The target is a DUF2553 family protein from Paenibacillus.

Target sequence: MIRTFQSNERVEAIEFKDLSTIQPIISFTGMSVNVAFAPDGTLKSVTLKKDKTELVAIPGQFIYKNDTGTCGICNYEYLAEKYKEVTGAEK

Starting minibinder sequence: DAELQINIRPLPDLPAEEGIARAYLIRIRASDGRRFQFIIEVDERGRARPRPLDDPRYARYARALSRDGVEYPDFLEDPAYERRLRLALRLLRQ

Predicted complex (target, then binder):
């Protein structure tokens, strides 16, 4: 689920949690995605790639997108410190 | 088994009249060097299905080399083939 956070600027972000979040991440970013699995079958990481940009996330990290459509990787603490999460209906 | 790297590339230019909502080139590389590729279509209801690699709509993507110049097979006679296909379908289902 895409969660919206706000400061003086607005970002949208999605958590990389498990396999069920892979397709939503592709849709959210429009980027090609490389999913890495460890030999025991556990989900290790995702790499998002578009043009010359490459981002790597592990489970628990967020993929965020700013007002210009630029994507980045962060942890929840970064979002919580810098932004206030927008919940419910906005005017 | 081996470590897997799964590349999922969304494909452009879908025919609007066929009920196809999304299409992807899936390329899987195992750490032992085995490679698999699939074309997966997802319809407007979220159902995923494989397509032939020689389908005129997709063949140019399936024949393209990877960035590292690596070829992916059009068909692989490998016991893991069906497992890799099922995994690809699972990743892309709604």
């Amino acid at each position: 689920m895409i969660r919206t956070f706000q400061s003086n600027e607005r970002v949208e972000a999605i958590e990389f949690k498990d396999l069920s979040t892979i397709q939503p991440i592709i849709s959210f970013t429009g980027m090609s995605v490389n999913v890495a699995f460890a030999p025991d079958g556990t989900l290790k990481s995702v790499t998002l790639k578009k043009d010359k940009t490459e981002l790597v996330a592990i489970p628990g990290q967020f993929i965020y997108k700013n007002d210009t459509g630029t994507c980045g990787i962060c942890n929840y603490e970064y979002l919580a410190e810098k932004y206030k999460e927008v919940t419910g209906a906005e005017k | 088994d081996a470590e897997l790297q799964i590349n999922i590339r969304p494909l452009p230019d879908l025919p609007a009249e066929e009920g196809i909502a999304r299409a992807y080139l899936i390329r899987i590389r195992a750490s032992d060097g085995r490679r698999f590729q699939f074309i997966i279509e997802v319809d407007e209801r979220g159902r995923a299905r494989p397509r032939p690699l020689d389908d005129p709509r997709y063949a140019r993507y399936a024949r393209a080399l990877s960035r590292d110049g690596v070829e992916y097979p059009d068909f692989l006679e490998d016991p893991a083939y069906e497992r890799r296909l099922r995994l690809a379908l699972r990743l892309l289902r709604q």

All structures and binding effects here are computed predictions, and none comes from a laboratory measurement.

The first variant swaps the binder's Glu77 to Lys, and the complex is predicted to bind more tightly than with the starting design. Position 77 sits in helix 2, where neither side chain keeps up a contact with the target. Elsewhere, binder Glu3 gains packing and a salt bridge with target Lys44. Reversing a charge could act indirectly, but the contacts show no clear route from one site to the other. This variant becomes the working design.

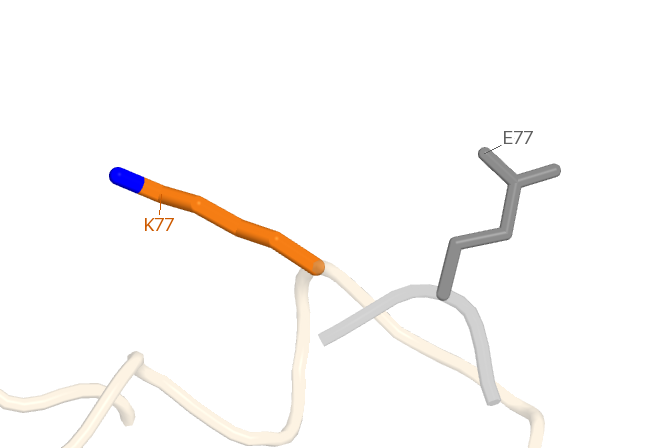
Glu77 to Lys, with the old binder laid onto the new pose, the old side chain gray and the new one orange; target residues, blue in close-ups, are too distant to appear here. In every panel, a dashed line is a polar contact in that particular model; the text counts only contacts that most of the models share.

Next, Asn7 to Asp comes with Gly69 to Ala. The predicted binding verdict is an improvement. In strand 1, Asn7 only brushes target Val33 and Asn34, whereas Asp7 rests against Asn34, hydrogen bonds to it and forms a salt bridge with target Lys49. Binder Ile8, Pro10 and Arg22 also gain packing with target Val33, Ser32 and Gln23, respectively.

Asp keeps the size of Asn while putting a negative charge beside a lysine. Since loop position 69 stays off the target, Asp7 is the likelier contributor, though the pair is not separated. Both swaps join the working design.

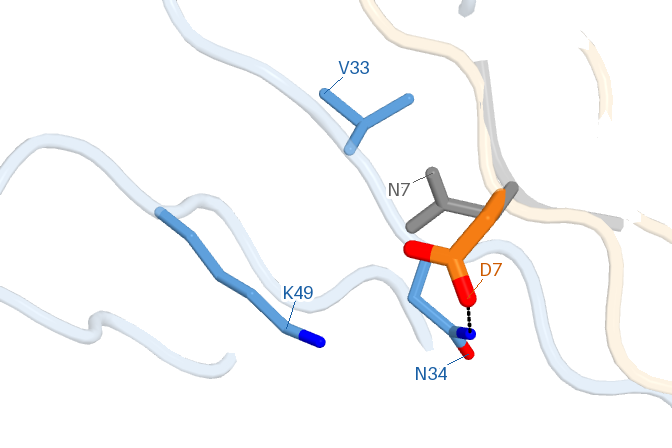
Asn7 to Asp, with target Val33, Asn34 and Lys49.

After Glu3 to Ser and Ile8 to Leu, the binder is expected to show about the same affinity as the working design. Ser3, in the opening loop, still hydrogen bonds to the backbone of target Phe37 but gives up contact with Pro39. Leu8, in strand 1, keeps the backbone hydrogen bond to target Val33 and the packing against Ile26, but loses the packing against Val33.

Asp7's salt bridge and Pro10's contact with target Ser32 also go, while binder Tyr24 and Leu92 settle against target Ile26 and Gln23, respectively. The gains may offset the losses. Neither swap is kept.

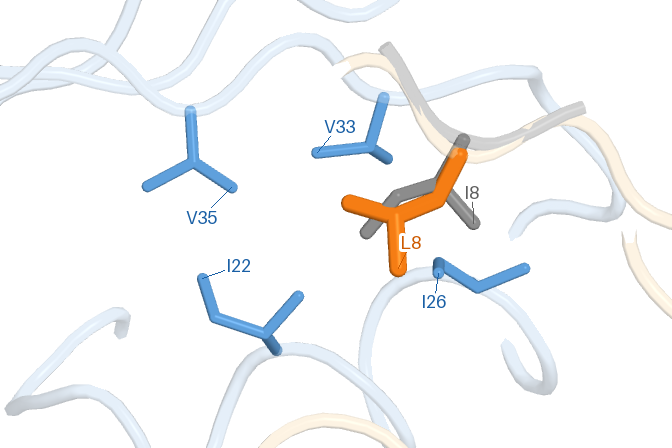
Ile8 to Leu, with target Ile22, Ile26, Val33 and Val35.

What Gln5 to Gly plus Ile8 to Val does to predicted binding is reduce it. Gln5, in strand 1, hydrogen bonds to target Asn34 and lies against Ala36, while Gly5 only grazes Asn34 and Val35. Val8 keeps the contacts of Ile8, but Asp7 loses its salt bridge. Glycine removes a side chain and tends to loosen a strand, which could explain the drop, although the smaller Val8 may share the blame. The working design stands.

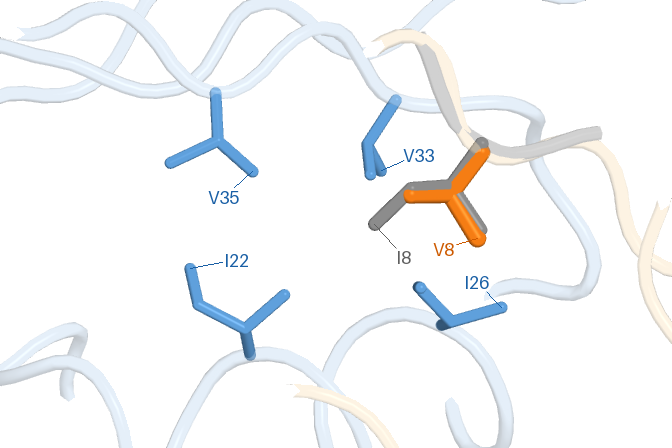
Ile8 to Val, with target Ile22, Ile26, Val33 and Val35.

Combining Ile6 to Leu with Ile8 to Trp yields a binder predicted to grip the target far less firmly. In the working design, these strand 1 isoleucines form backbone hydrogen bonds to target Val35 and Val33, and their side chains cover Phe37, Ile26 and Val33. The variant cannot be placed reliably on the target, so there are no new contacts to interpret. Trp may be too bulky here, and Leu favors strands less than Ile does. Both swaps are dropped.

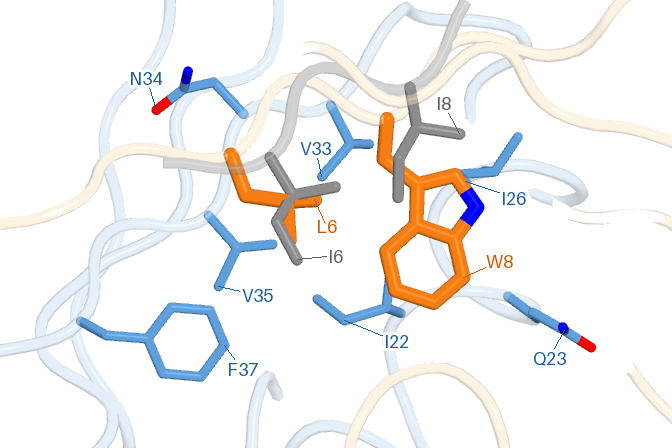
Ile6 to Leu and Ile8 to Trp, with target residues including Ile22, Ile26, Val33, Val35 and Phe37.

With Ile8 to Met and Tyr24 to Met, the modelled complex binds far less tightly. Met8 retains the backbone bond to target Val33 and contact with Ile26, but no longer packs against Val33. In strand 2, Met24 leans on target Ile26, where Tyr24 only skims Ile26 and Gln23. Asp7's salt bridge and Pro10's contact with target Ser32 disappear.

The Leu8 variant loses these same contacts at no overall cost, so they don't explain a drop this large. Methionine's flexibility or the missing aromatic ring might matter. The working design is unchanged.

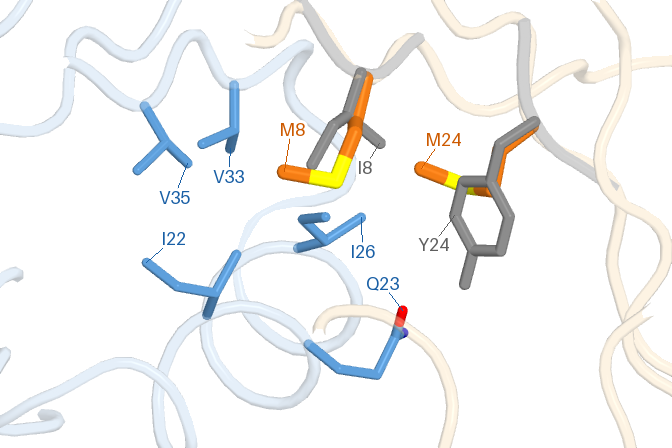
Ile8 to Met and Tyr24 to Met, with target Ile22, Gln23, Ile26, Val33 and Val35.

For Leu91 to Ala alone, the computed binding verdict is much worse. Leu91 reaches from helix 3 to Leu19 and Ile22 on the target's helix, while Ala91 reaches only Leu19. Binder Leu87 also loses target Phe37 and Pro10 loses target Ser32, and a new contact between binder Tyr24 and target Ile26 does not make up for it. As a single swap, this is good evidence that the nonpolar patch needs more side chain than a methyl group. Leu91 stays.

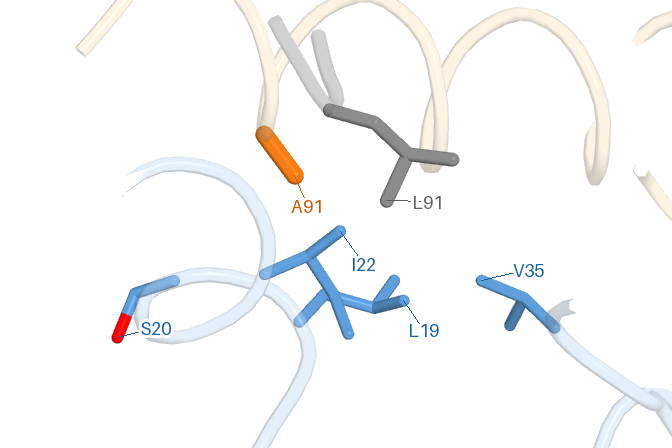
Leu91 to Ala, with target Leu19, Ser20, Ile22 and Val35.

After Ala2 to Met and Tyr24 to Val, the binder shows a predicted loss in affinity. Loop position 2 remains peripheral, trading faint contacts with target Ala36, Phe37 and Lys44 for faint ones with Ala38 and Pro39. Val24 loses tyrosine's light touch on target Gln23 and Ile26, Asp7 loses its salt bridge, and Ile8 stops packing against target Val33. Tyr24 may help support the binding strand, but neither variant replacing it isolates that effect. The swaps are discarded.

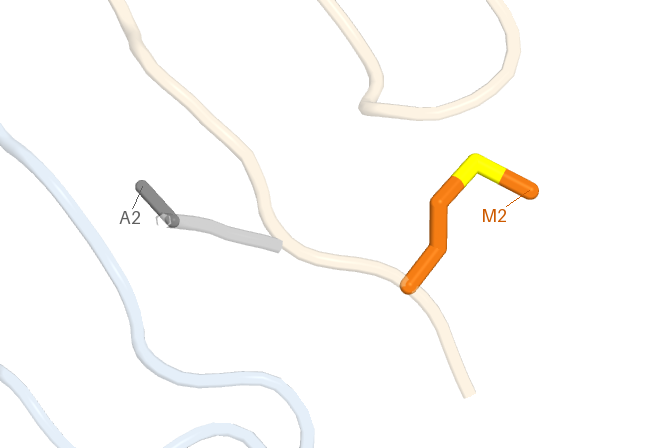
Ala2 to Met, with the old binder laid onto the new pose and no target residue near enough to draw.

The predicted effect of Leu87 to Val with Leu91 to Phe is to reduce binding sharply. Both sit in helix 3. Leu87 rests against target Phe37, whereas Val87 merely brushes Leu19. Phe91 still covers target Leu19 and Ile22.

New contacts even appear: binder Ala88 meets target Phe37, binder Tyr24 meets target Ile26, and binder Arg84 hydrogen bonds to the backbone of target Ala38. Shrinking one leucine and enlarging the other may shift the helix into a poorer fit, so added contacts need not mean a better design. Both leucines are retained.

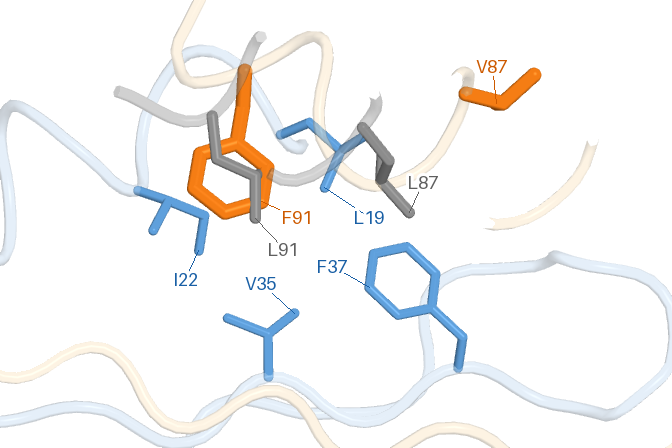
Leu87 to Val and Leu91 to Phe, with target Leu19, Ile22, Val35 and Phe37.

Ala2 to Ile with Leu92 to Thr gives a binder expected to hold the target about as firmly as the working design. Ile2 is as marginal as Ala2, just grazing target Ala38 and Pro39. In helix 3, Leu92 skims target Gln23 and Ile26, and Thr92 skims only Gln23. Binder Leu91 picks up target Phe37 without evident benefit. Both swapped positions lie at the rim, which probably explains the tolerance. Neither swap is carried forward.

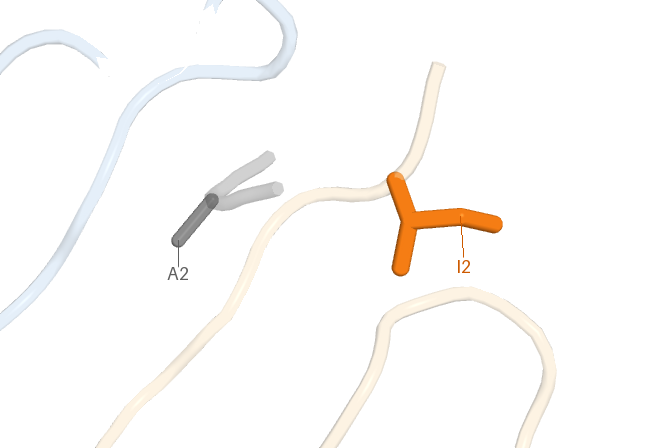
Ala2 to Ile, with the old binder laid onto the new pose and no target residue within drawing range.

The complex with the Pro10 to Ala variant is predicted to bind less tightly. Pro10, in strand 1, nestles against target Ile26, Met31 and Ser32. Ala10 makes no lasting contact, and Asp7's salt bridge is lost too. The proline ring probably supplies both a nonpolar surface and a backbone shape suited to this end of the site. The working design keeps it.

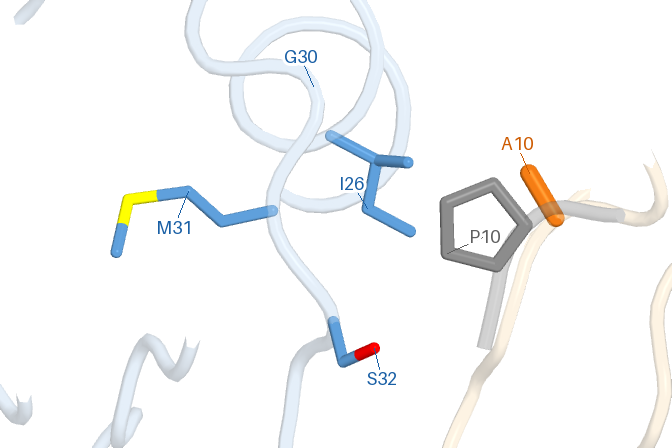
Pro10 to Ala, with target Ile26, Gly30, Met31 and Ser32.

For Arg9 to His with Pro10 to Glu, the verdict on modelled binding is that it worsens. His9, in strand 1, hydrogen bonds to target Ser32, which Arg9 hardly reaches, but Glu10 loses all of proline's packing. Asp7's salt bridge goes, as do the contacts of binder Gln5 with target Ala36 and binder Arg22 with target Gln23. Given the Ala10 result, losing the ring is a plausible cause. Neither swap is adopted.

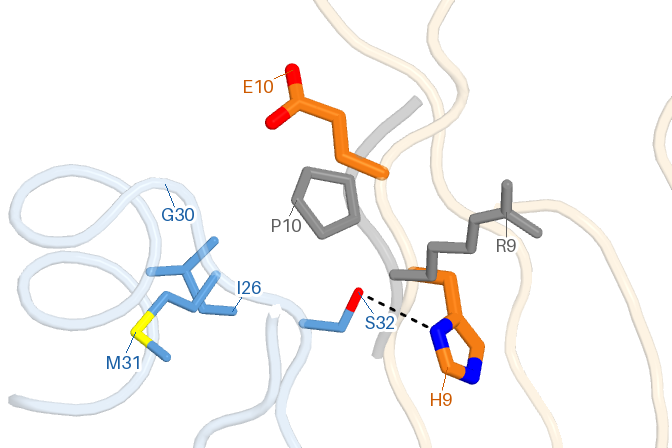
Arg9 to His and Pro10 to Glu, with target Ile26, Gly30, Met31 and Ser32.

After Leu4 to Pro and Pro79 to Ala, the computed affinity falls below that of the working design. Like Leu4, Pro4 in strand 1 both packs against target Phe37 and shares a backbone hydrogen bond with it. Position 79, in helix 3, stays clear of the target. Binder Glu3 gains contact with target Lys44, while Ile8 loses its packing against target Val33. Proline may strain the strand, or Ala79 may alter the fold, but the contacts don't settle it. The variant is set aside.

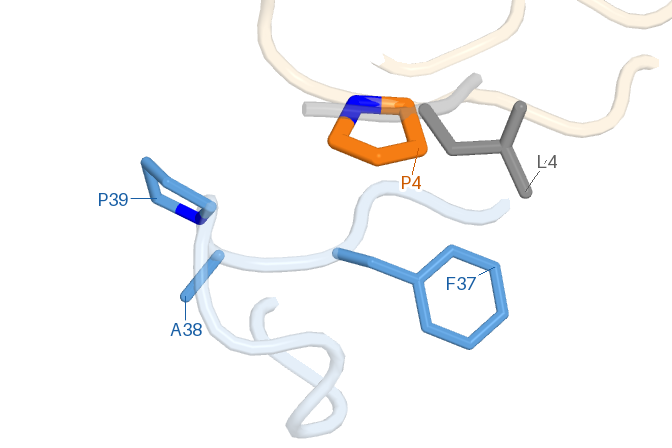
Leu4 to Pro, with target Phe37, Ala38 and Pro39.

What Asp7 to Glu together with Leu87 to Glu does is weaken predicted binding. Glu7 has the same charge as Asp7, yet it loses the hydrogen bond to target Asn34 and the salt bridge to Lys49, and only brushes Val33 and Asn34. Glu87 gives up leucine's contact with target Phe37. The longer acid probably fits poorly at position 7, and a carboxylate is a poor cover for an aromatic ring. Either could account for the loss, and neither is kept.

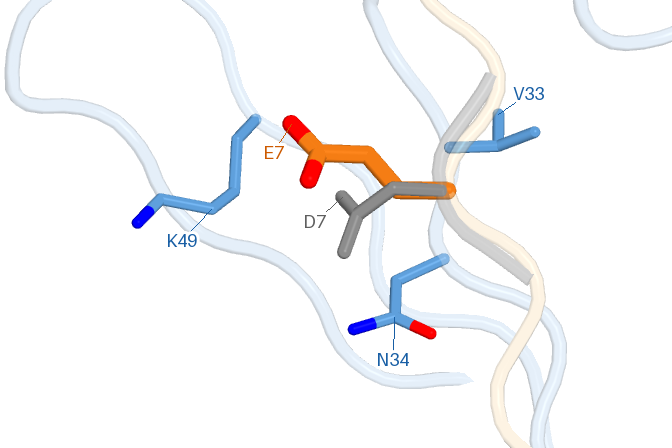
Asp7 to Glu, with target Val33, Asn34 and Lys49.

Ile6 to Pro with Arg90 to Ala yields a binder whose predicted grip is far weaker. No trustworthy bound arrangement emerges for it. In the working design, Arg90 in helix 3 has no stable target contact, while Ile6 pairs its backbone with target Val35 and lies against Phe37. Proline lacks the amide hydrogen used in strand pairing, so disruption at position 6 is the likelier explanation. The working design stays as it is.

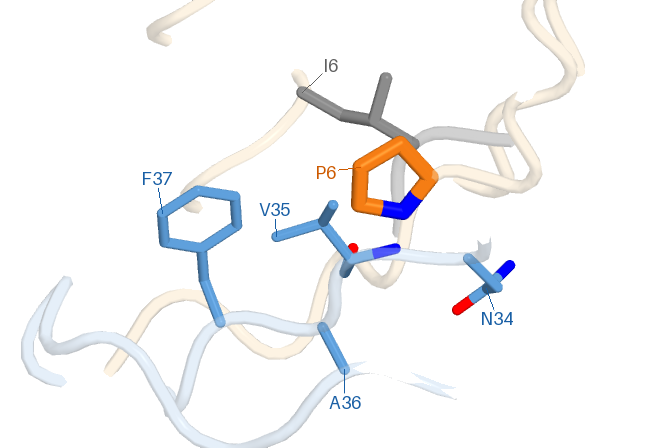
Ile6 to Pro, with the variant laid onto the earlier design's pose beside target Asn34, Val35, Ala36 and Phe37.

With the binder's Glu17 to Ala and Phe36 to Leu, the complex is predicted to bind more tightly. Position 17 is in a loop and position 36 in strand 3, and neither holds a target contact before or after. The contacts therefore don't explain the gain, though an effect on the binder's own fold is possible. Both swaps enter the working design.

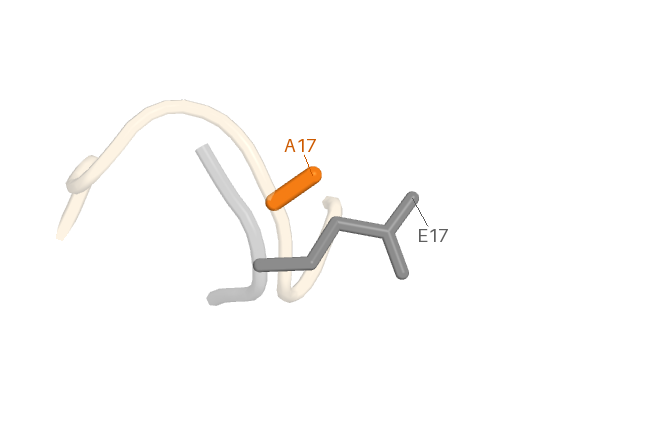
Glu17 to Ala, with no target residue close enough to show.

For Ile8 to Val with Arg9 to Val, the predicted binding verdict is much worse. Val8 keeps the packing against target Ile26 and Val33 and the backbone bond to Val33. Val9, like Arg9, only grazes target Ser32, and binder Asp7 stops packing against target Asn34. These modest changes don't account for so large a drop. Both variants containing Val8 fare worse, hinting that isoleucine's extra carbon matters, but each carries a second swap. This pair is dropped.

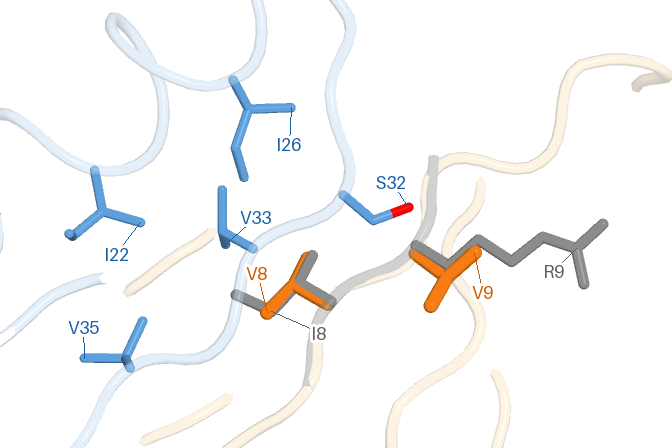
Ile8 to Val and Arg9 to Val, with target Ile22, Ile26, Ser32, Val33 and Val35.

The best design overall carries Asn7 to Asp, Glu17 to Ala, Phe36 to Leu, Gly69 to Ala and Glu77 to Lys. It is predicted to bind far better than the start, and its interface is modelled with confidence.

Final sequence: DAELQIDIRPLPDLPAAEGIARAYLIRIRASDGRRLQFIIEVDERGRARPRPLDDPRYARYARALSRDAVEYPDFLKDPAYERRLRLALRLLRQ

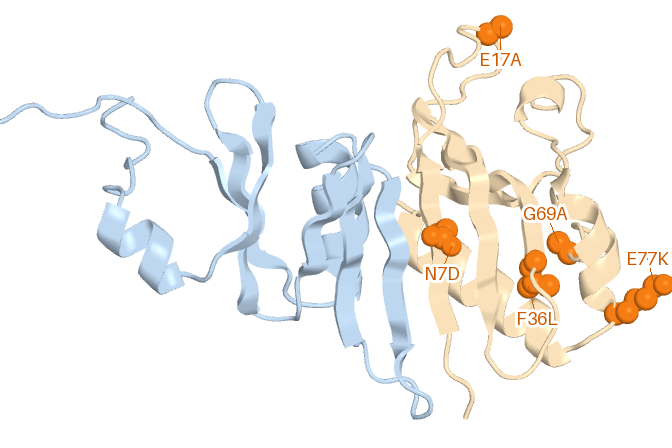
The whole final complex, with the target pale blue, the binder pale orange and the side chains that differ from the start as orange spheres.

Against this target, the predictions favor a binder strand that pairs with the target's strand, with binder Leu4, Ile6 and Ile8 making backbone hydrogen bonds to target Phe37, Val35 and Val33, respectively. Medium-sized aliphatic side chains suit these positions, with Leu tolerated at 8 in the one pairing tried. Between them, the favored residues are polar: Gln5 over target Ala36, and a short acid, Asp7, beside target Asn34 and Lys49. Binder Pro10 fits against target Met31 and Ser32, and binder Arg22 meets target Gln23. From helix 3, leucines are favored at 87, for target Phe37, and at 91, for target Leu19 and Ile22.

The clearest things to avoid are trimming Leu91 or Pro10 to Ala. Paired swaps also argue, less directly, against Pro or Gly within positions 4 to 6, Val, Met or Trp at 8, Glu at 7 or 87, replacing Tyr24, and resizing Leu87 and Leu91 together. Rim positions 2 and 92 appear more forgiving. Positions away from the interface are worth exploring too, since swaps there can improve predicted binding without touching the target.